# Shaping a minibinder for an IPExxxVDY family protein

The target is an IPExxxVDY family protein from Bacteroidota, or possibly one domain of it: MAKHVLNTSEDDFDFILIGLVCLENQYHIINAVNDALKINLCLSDFLPFNLKDGKLFKFSLYSFLDEELGIDYHLIPNTSNFDEPDPTENRTNDLFASVDVDESVKLIKELPKTDYFILLKGEDLHNYQFKIIDKLKTIPEMIQVQSIEAKELGSKRNLIF

The starting design is a 65-residue minibinder: MRRFNDYEVTEEELEEIVKELKEKYNVYKALKYIPDKKNEDVYQFMFYDEDGEQRSRIFIVRKEQ

The site combines a target helix, bearing Y27, H28 and D35, with the loop and strand running from N40 to F46. Every structure here is predicted, and every binding outcome is inferred from those structures rather than measured.

At the start, binder residues Y33, V42, I58 and I60 gather around the ring of target Y27, while binder Q44 and M46 rest against target C42. The backbones of binder S56 and I58 hydrogen-bond to target N40 and N31, respectively, and binder R55 and R57 form salt bridges with target D35. Each mutant is made from the best binder so far, the incumbent, and compared with it.

## The loops facing target Y27 and H28

The first mutant is Y33N/R55E. Binder Y33, in a loop, touches target Y27, L43 and Y62 and hydrogen-bonds to the L43 backbone; R55, on the third strand, pairs with target D35 near the like-charged K38. The mutant is predicted to bind more weakly. It has no reliable pose from which to read contacts. Losing a ring and placing an acid near D35 could each contribute.

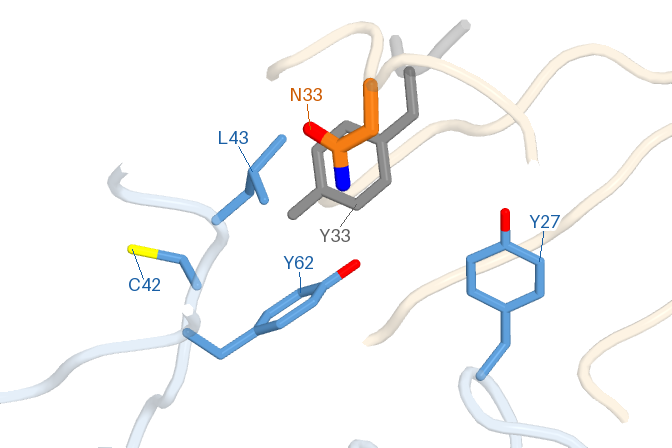
Y33N is shown with the old side chain in gray, the new one in orange, and target Y27, C42, L43 and Y62 in blue. These views use one predicted model apiece and draw its polar contacts as dashes; the discussion ignores those that don't recur across predictions.

Y7D/D36L changes two loop residues: Y7 lies against target H28 and hydrogen-bonds to it, while D36 only grazes target Q26 and Y27. The pair is expected to help, and this mutant becomes the incumbent. D7 still touches H28, L36 settles against target Q26, Y27 and N81, and binder S56 gains a hydrogen bond to target N40. Leucine plausibly covers this surface better than a water-loving aspartate, though neither mutation can be credited alone.

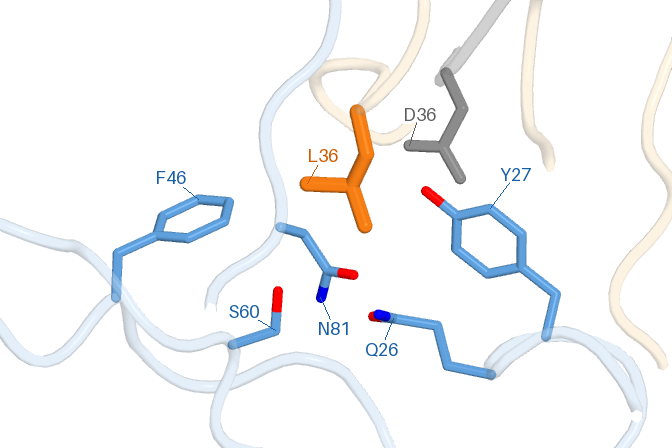
D36L appears among target Q26, Y27, F46, S60 and N81.

Y33F/K37F removes the hydroxyl from Y33, which now contacts target Y27 and L43 and bonds to the L43 backbone, and replaces a loop lysine with no lasting target contact. Predicted binding is much weaker. F33 touches target Y27, L43 and Y62 without the hydrogen bond, and F37 finds no steady partner. A ring lacking its polar tip may suit this spot poorly, but position 37 could share the blame.

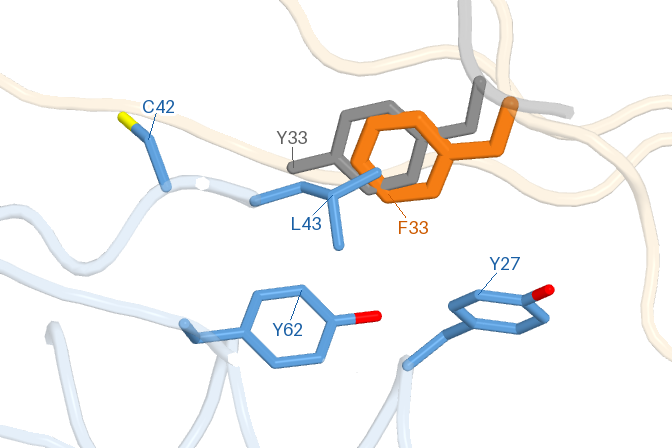
Y33F is drawn beside target Y27, C42, L43 and Y62.

Y33W alone enlarges the ring that sits against target Y27 and L43. This is predicted to destabilize the complex. The binder shifts, and W33 holds no steady contact. Binder D7 leaves target H28, L36 trades target Q26 and N81 for L43, and binder Q44 bonds to the L43 backbone. Tryptophan is probably too bulky for the space tyrosine occupies.

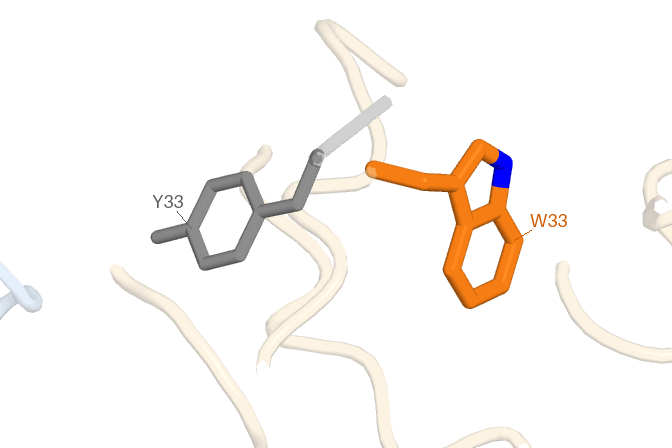
Y33W is shown with the old binder laid onto the new pose and no target residue near enough to draw.

In D7F/L36S, the outgoing aspartate touches target H28, and the outgoing leucine touches target Q26, Y27 and N81. Together the mutations are expected to hurt. F7 reaches target N25 and H28, but S36 merely brushes target Y27, D83 and E84. Small, polar serine likely gives up useful packing, although the ring at position 7 may carry its own cost.

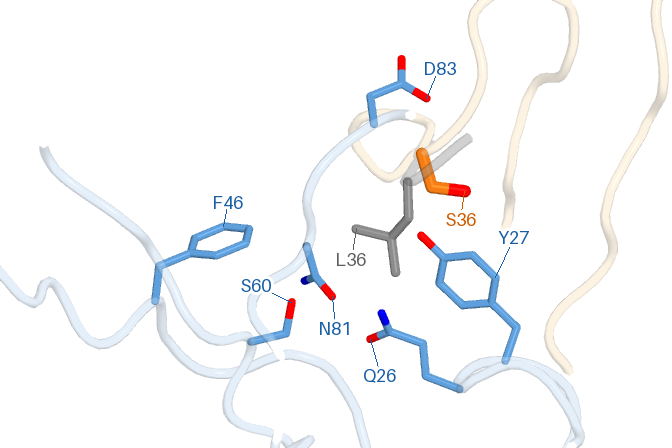
L36S is seen with target Q26, Y27, F46, S60, N81 and D83.

Y33F/K37N again alters the tyrosine bonded to the target L43 backbone, now giving the unengaged K37 a polar replacement. The mutant is predicted to bind more weakly. F33 again meets target Y27, L43 and Y62, N37 stays free, and binder D7 gains a hydrogen bond to target N31. The shared Y33F is the natural suspect in both losses, though it is never isolated, and their different sizes suggest that position 37 matters too.

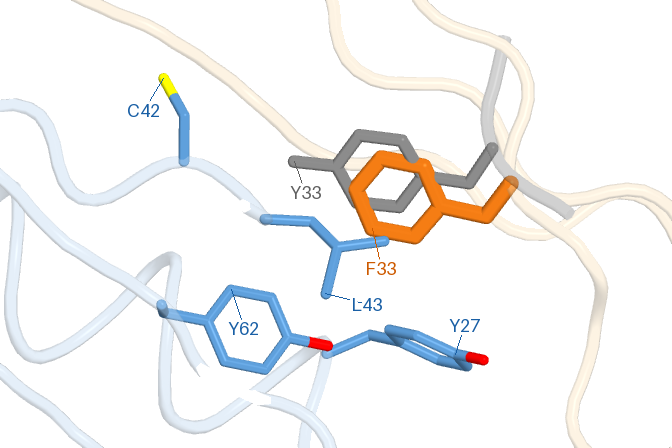
Target Y27, C42, L43 and Y62 surround Y33F.

## The rim from target F46 to H28

I34P replaces a loop isoleucine that only skims target Y27. It is predicted to stabilize the complex, and joins Y7D/D36L in the incumbent. P34 lies against target F46. Proline rings often sit well on aromatic faces, and the restricted backbone may also hold this loop in a suitable shape.

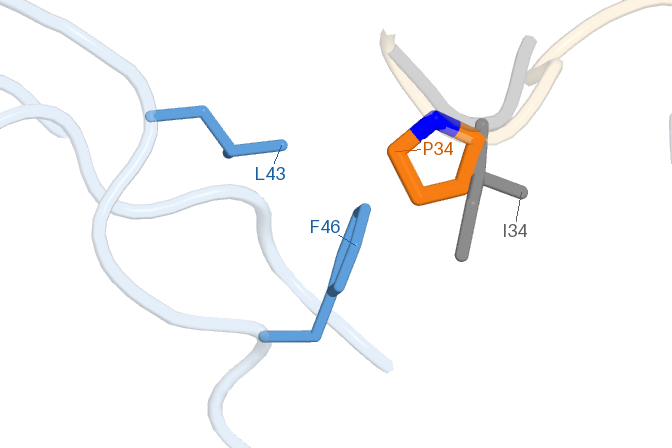
I34P is shown next to target L43 and F46.

D7Y/L36D restores two starting residues while keeping P34. Beforehand, D7 touches and hydrogen-bonds to target H28, and L36 contacts target Y27 and N81. Predicted binding is weaker. Y7 meets target N25 and H28, while D36 scarcely reaches target N81 and F82. This fits a preference for nonpolar packing at 36, a penalty for a ring at 7, or both.

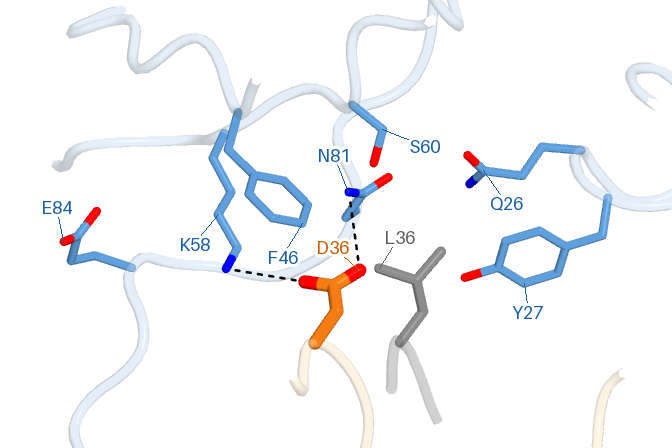
L36D appears with target residues including Q26, Y27, F46 and N81.

D7L/D51E exchanges the aspartate bonded to target H28 for leucine and lengthens a loop acid that has no regular target contact. The mutant is predicted to bind more tightly, so both mutations are carried forward. L7 nestles against target Y27 and H28, while E51 remains unengaged. Covering both rings may outweigh the lost hydrogen bond, although a contribution from D51E cannot be excluded.

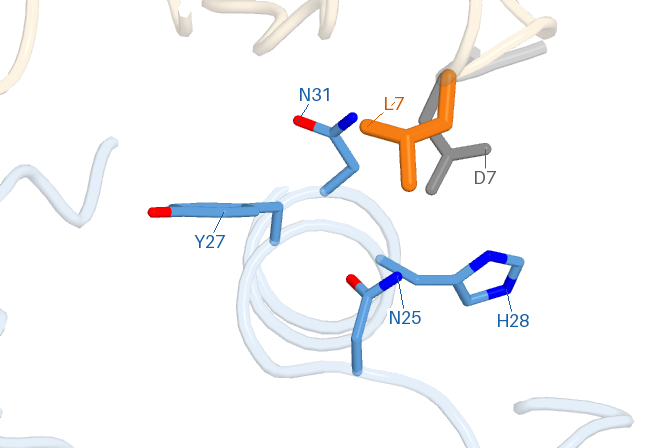
D7L is drawn with target N25, Y27, H28 and N31.

L7Y puts tyrosine in place of the leucine spanning target Y27 and H28. This single mutation is expected to hurt greatly. Y7 keeps the H28 contact but misses Y27. Neither tyrosine nor phenylalanine at this position has packed against Y27, which suggests that a compact, branched side chain fits where a flat ring cannot.

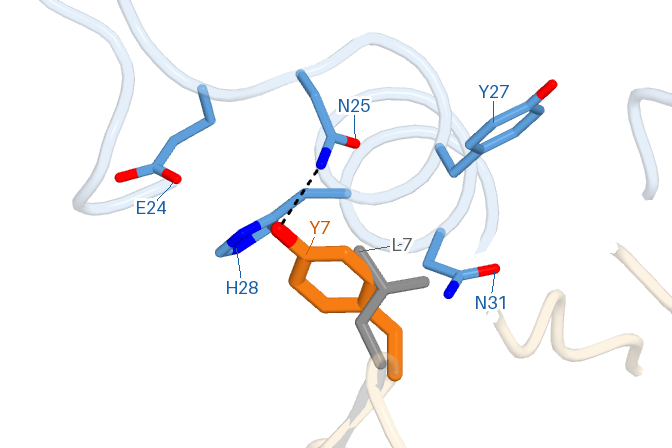
L7Y sits near target E24, N25, Y27, H28 and N31.

## Target C42 and L43, and the supporting binder fold

R3K/Y33L changes a loop arginine with no steady target contact, along with the tyrosine that touches target Y27, L43 and Y62 and bonds to the L43 backbone. Predicted binding is about the same, and the incumbent stays. L33 retains Y27 and L43, the binder's P34 backbone gains a hydrogen bond to Y27, and L36 moves from target N81 to N25 and Q26. These adjustments may offset the loss of tyrosine's hydrogen bond.

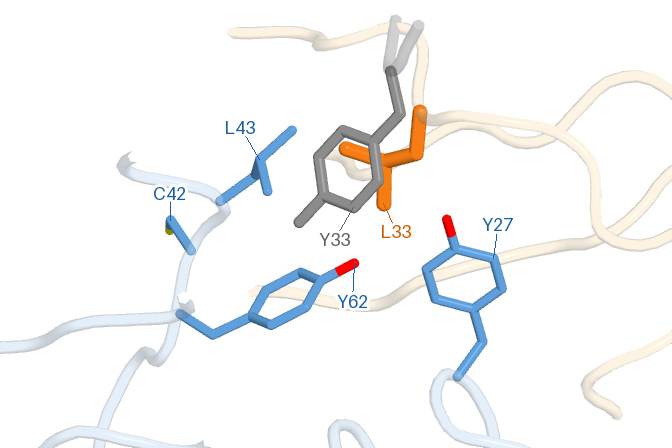
Y33L is shown against target Y27, C42, L43 and Y62.

L14F enlarges a residue in the binder's first helix that does not engage the target. No appreciable change in binding is predicted, and it is not kept. F14 also stays off the interface, yet contacts move: binder P34 bonds to target Y27, L36 swaps target N81 for N25 and Y27, and Y33 loses target Y62. The gains and losses may cancel.

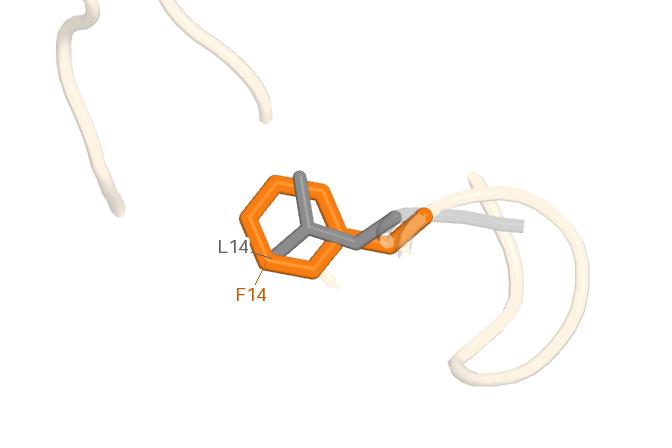
L14F appears with no target residue close enough to draw.

R3K/L31Q pairs the swap at the unengaged R3 with a change on the first strand, where L31 leans on target C42. The expected effect is neutral, leaving the incumbent in place. Q31 has only glancing contact with target C42 and L43, while binder L36 picks up target Y27. Leucine's contribution here seems modest, perhaps because binder Q44 and M46 also cover C42.

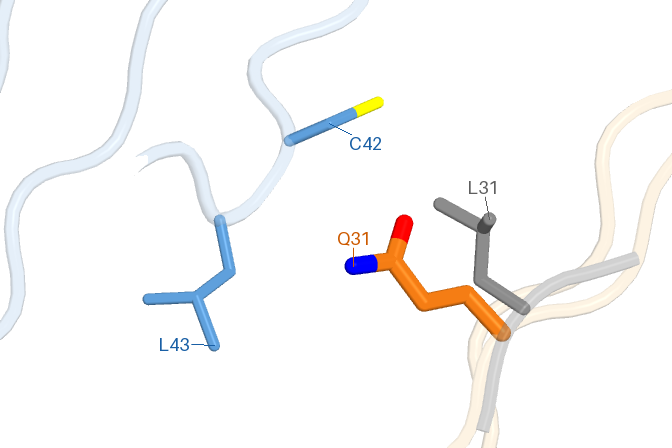
L31Q is drawn beside target C42 and L43.

Y33L now comes alone, replacing the ring that meets target Y27, L43 and Y62. The mutant is predicted to bind about as tightly as the incumbent, which stays. Again L33 touches Y27 and L43, the P34 backbone bonds to Y27, and L36 leaves target N81 for N25 and Q26. Tyrosine's hydrogen bond thus appears dispensable in this background. Leucine may permit an adjustment that phenylalanine does not, but the phenylalanine mutants also differ elsewhere.

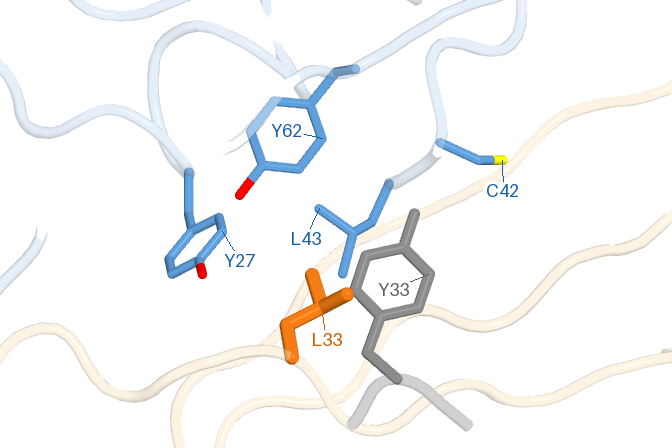
Target Y27, C42, L43 and Y62 frame Y33L.

L14F/Y33L combines the mutation at the noncontacting helix position with replacement of the tyrosine on target Y27, L43 and Y62. The combination is predicted to destabilize the complex severely. The binder changes pose, L33 keeps only Y27, and L36 loses target N81. Each mutation is neutral alone, so perhaps the fold can absorb either disturbance but not both at once.

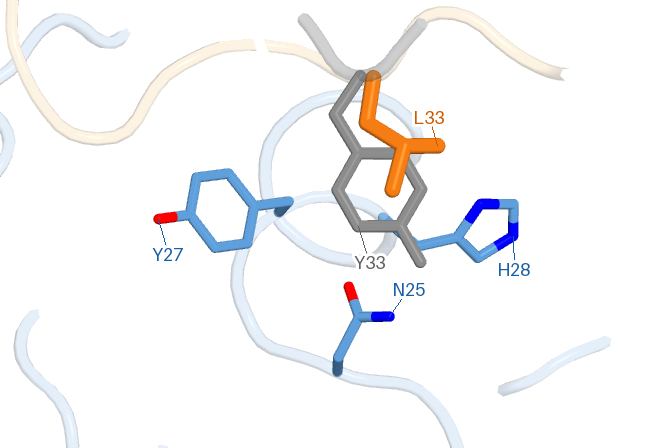
Y33L is shown near target N25, Y27 and H28, with the old binder laid onto the new pose.

K22I removes a charge from the first helix, at a position with no persistent target contact. Predicted binding is essentially unchanged, and the mutation is dropped. Binder L36 gains contact with target Y27, but I22 itself stays clear of the target, which probably explains the indifference.

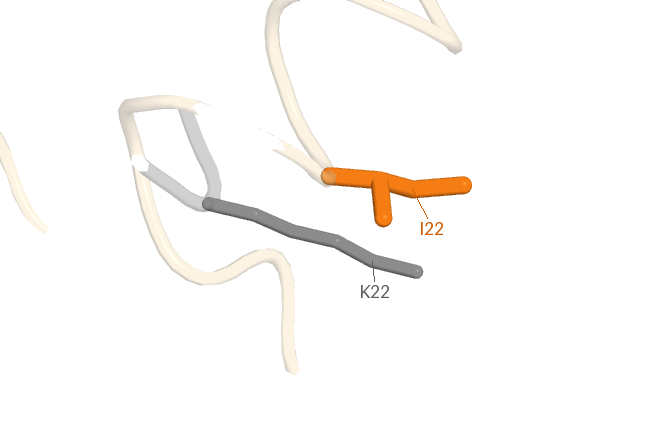
K22I is shown without target residues, as none lies close enough.

R3K by itself exchanges one positive side chain for another where arginine has no stable target partner. It is expected neither to help nor to hurt, and the incumbent stands. K3 likewise makes no steady contact, consistent with a conservative change outside the interface.

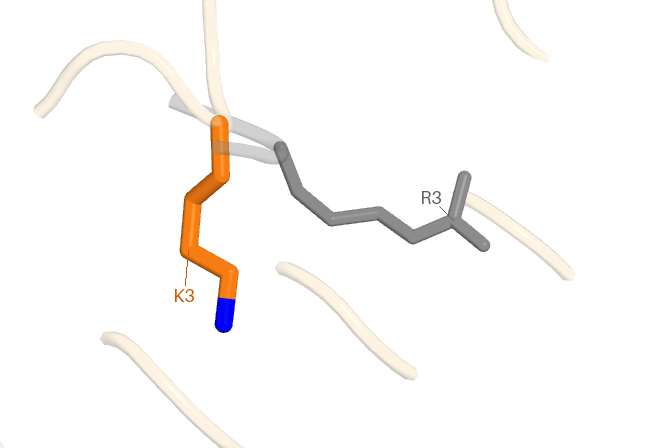
R3K appears with no target residue in drawing range.

## Contacts with target N34, N40 and F46

P34L/S56L replaces the proline resting on target F46 and the third-strand serine that now hydrogen-bonds to target N34. The mutant is predicted to bind far more weakly. L34 only grazes target Y27; L56 touches target N40 and C42 and makes a backbone hydrogen bond to N40. Although binder L36 gains target Y27, Y33 loses target Y62, and Q44 loses both target C42 and its bond to the L41 backbone. A loosened loop, crowding at position 56, or both could be responsible.

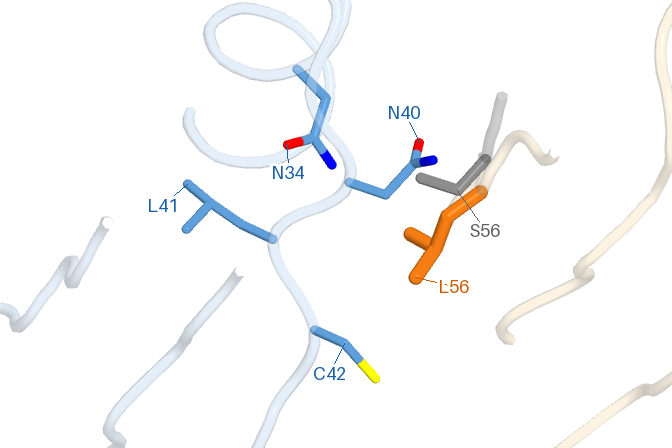
S56L is drawn among target N34, N40, L41 and C42.

## What the target asks of a binder

The best design overall carries Y7L/I34P/D36L/D51E. Its interface is modelled with confidence, and it is predicted to bind far more tightly than the starting design.

Its sequence is: MRRFNDLEVTEEELEEIVKELKEKYNVYKALKYPPLKKNEDVYQFMFYDEEGEQRSRIFIVRKEQ

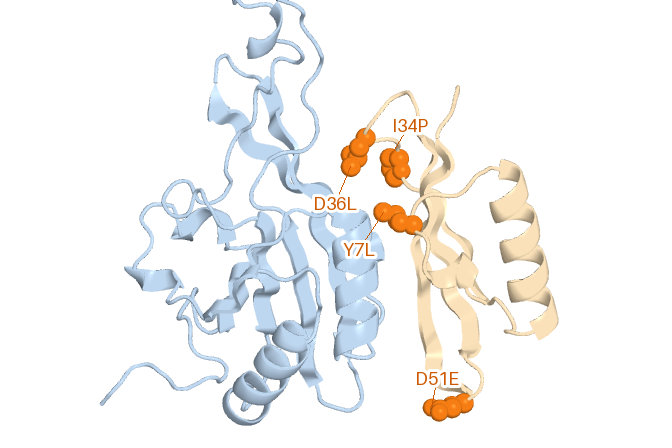
The whole final complex shows the target in pale blue, the binder in pale orange, and side chains that differ from the start as orange spheres.

The predictions favor a close-fitting, mostly nonpolar collar around target Y27, supplied by binder L7, Y33, V42, I58 and I60. The clearest single preferences are leucine over tyrosine at 7 and proline over isoleucine at 34, facing target F46. Position 33 accepts tyrosine, with its bond to the target L43 backbone, or leucine in the final background. Leucine also appears preferable at 36, near target N81, though that position always changes together with 7.

The favored design keeps binder L31, Q44 and M46 against target C42, a small polar S56 bonded to target N34, and positive R55 and R57 beside target D35. These roles rest mainly on modelled contacts, since none is mutated alone.

The predictions argue against tryptophan at 33, tyrosine at 7 and the L14F/Y33L combination. More tentatively, because the evidence comes from paired mutations, they disfavor phenylalanine or asparagine at 33, serine or aspartate at 36, an acid at 55, and leucines at 34 and 56 together.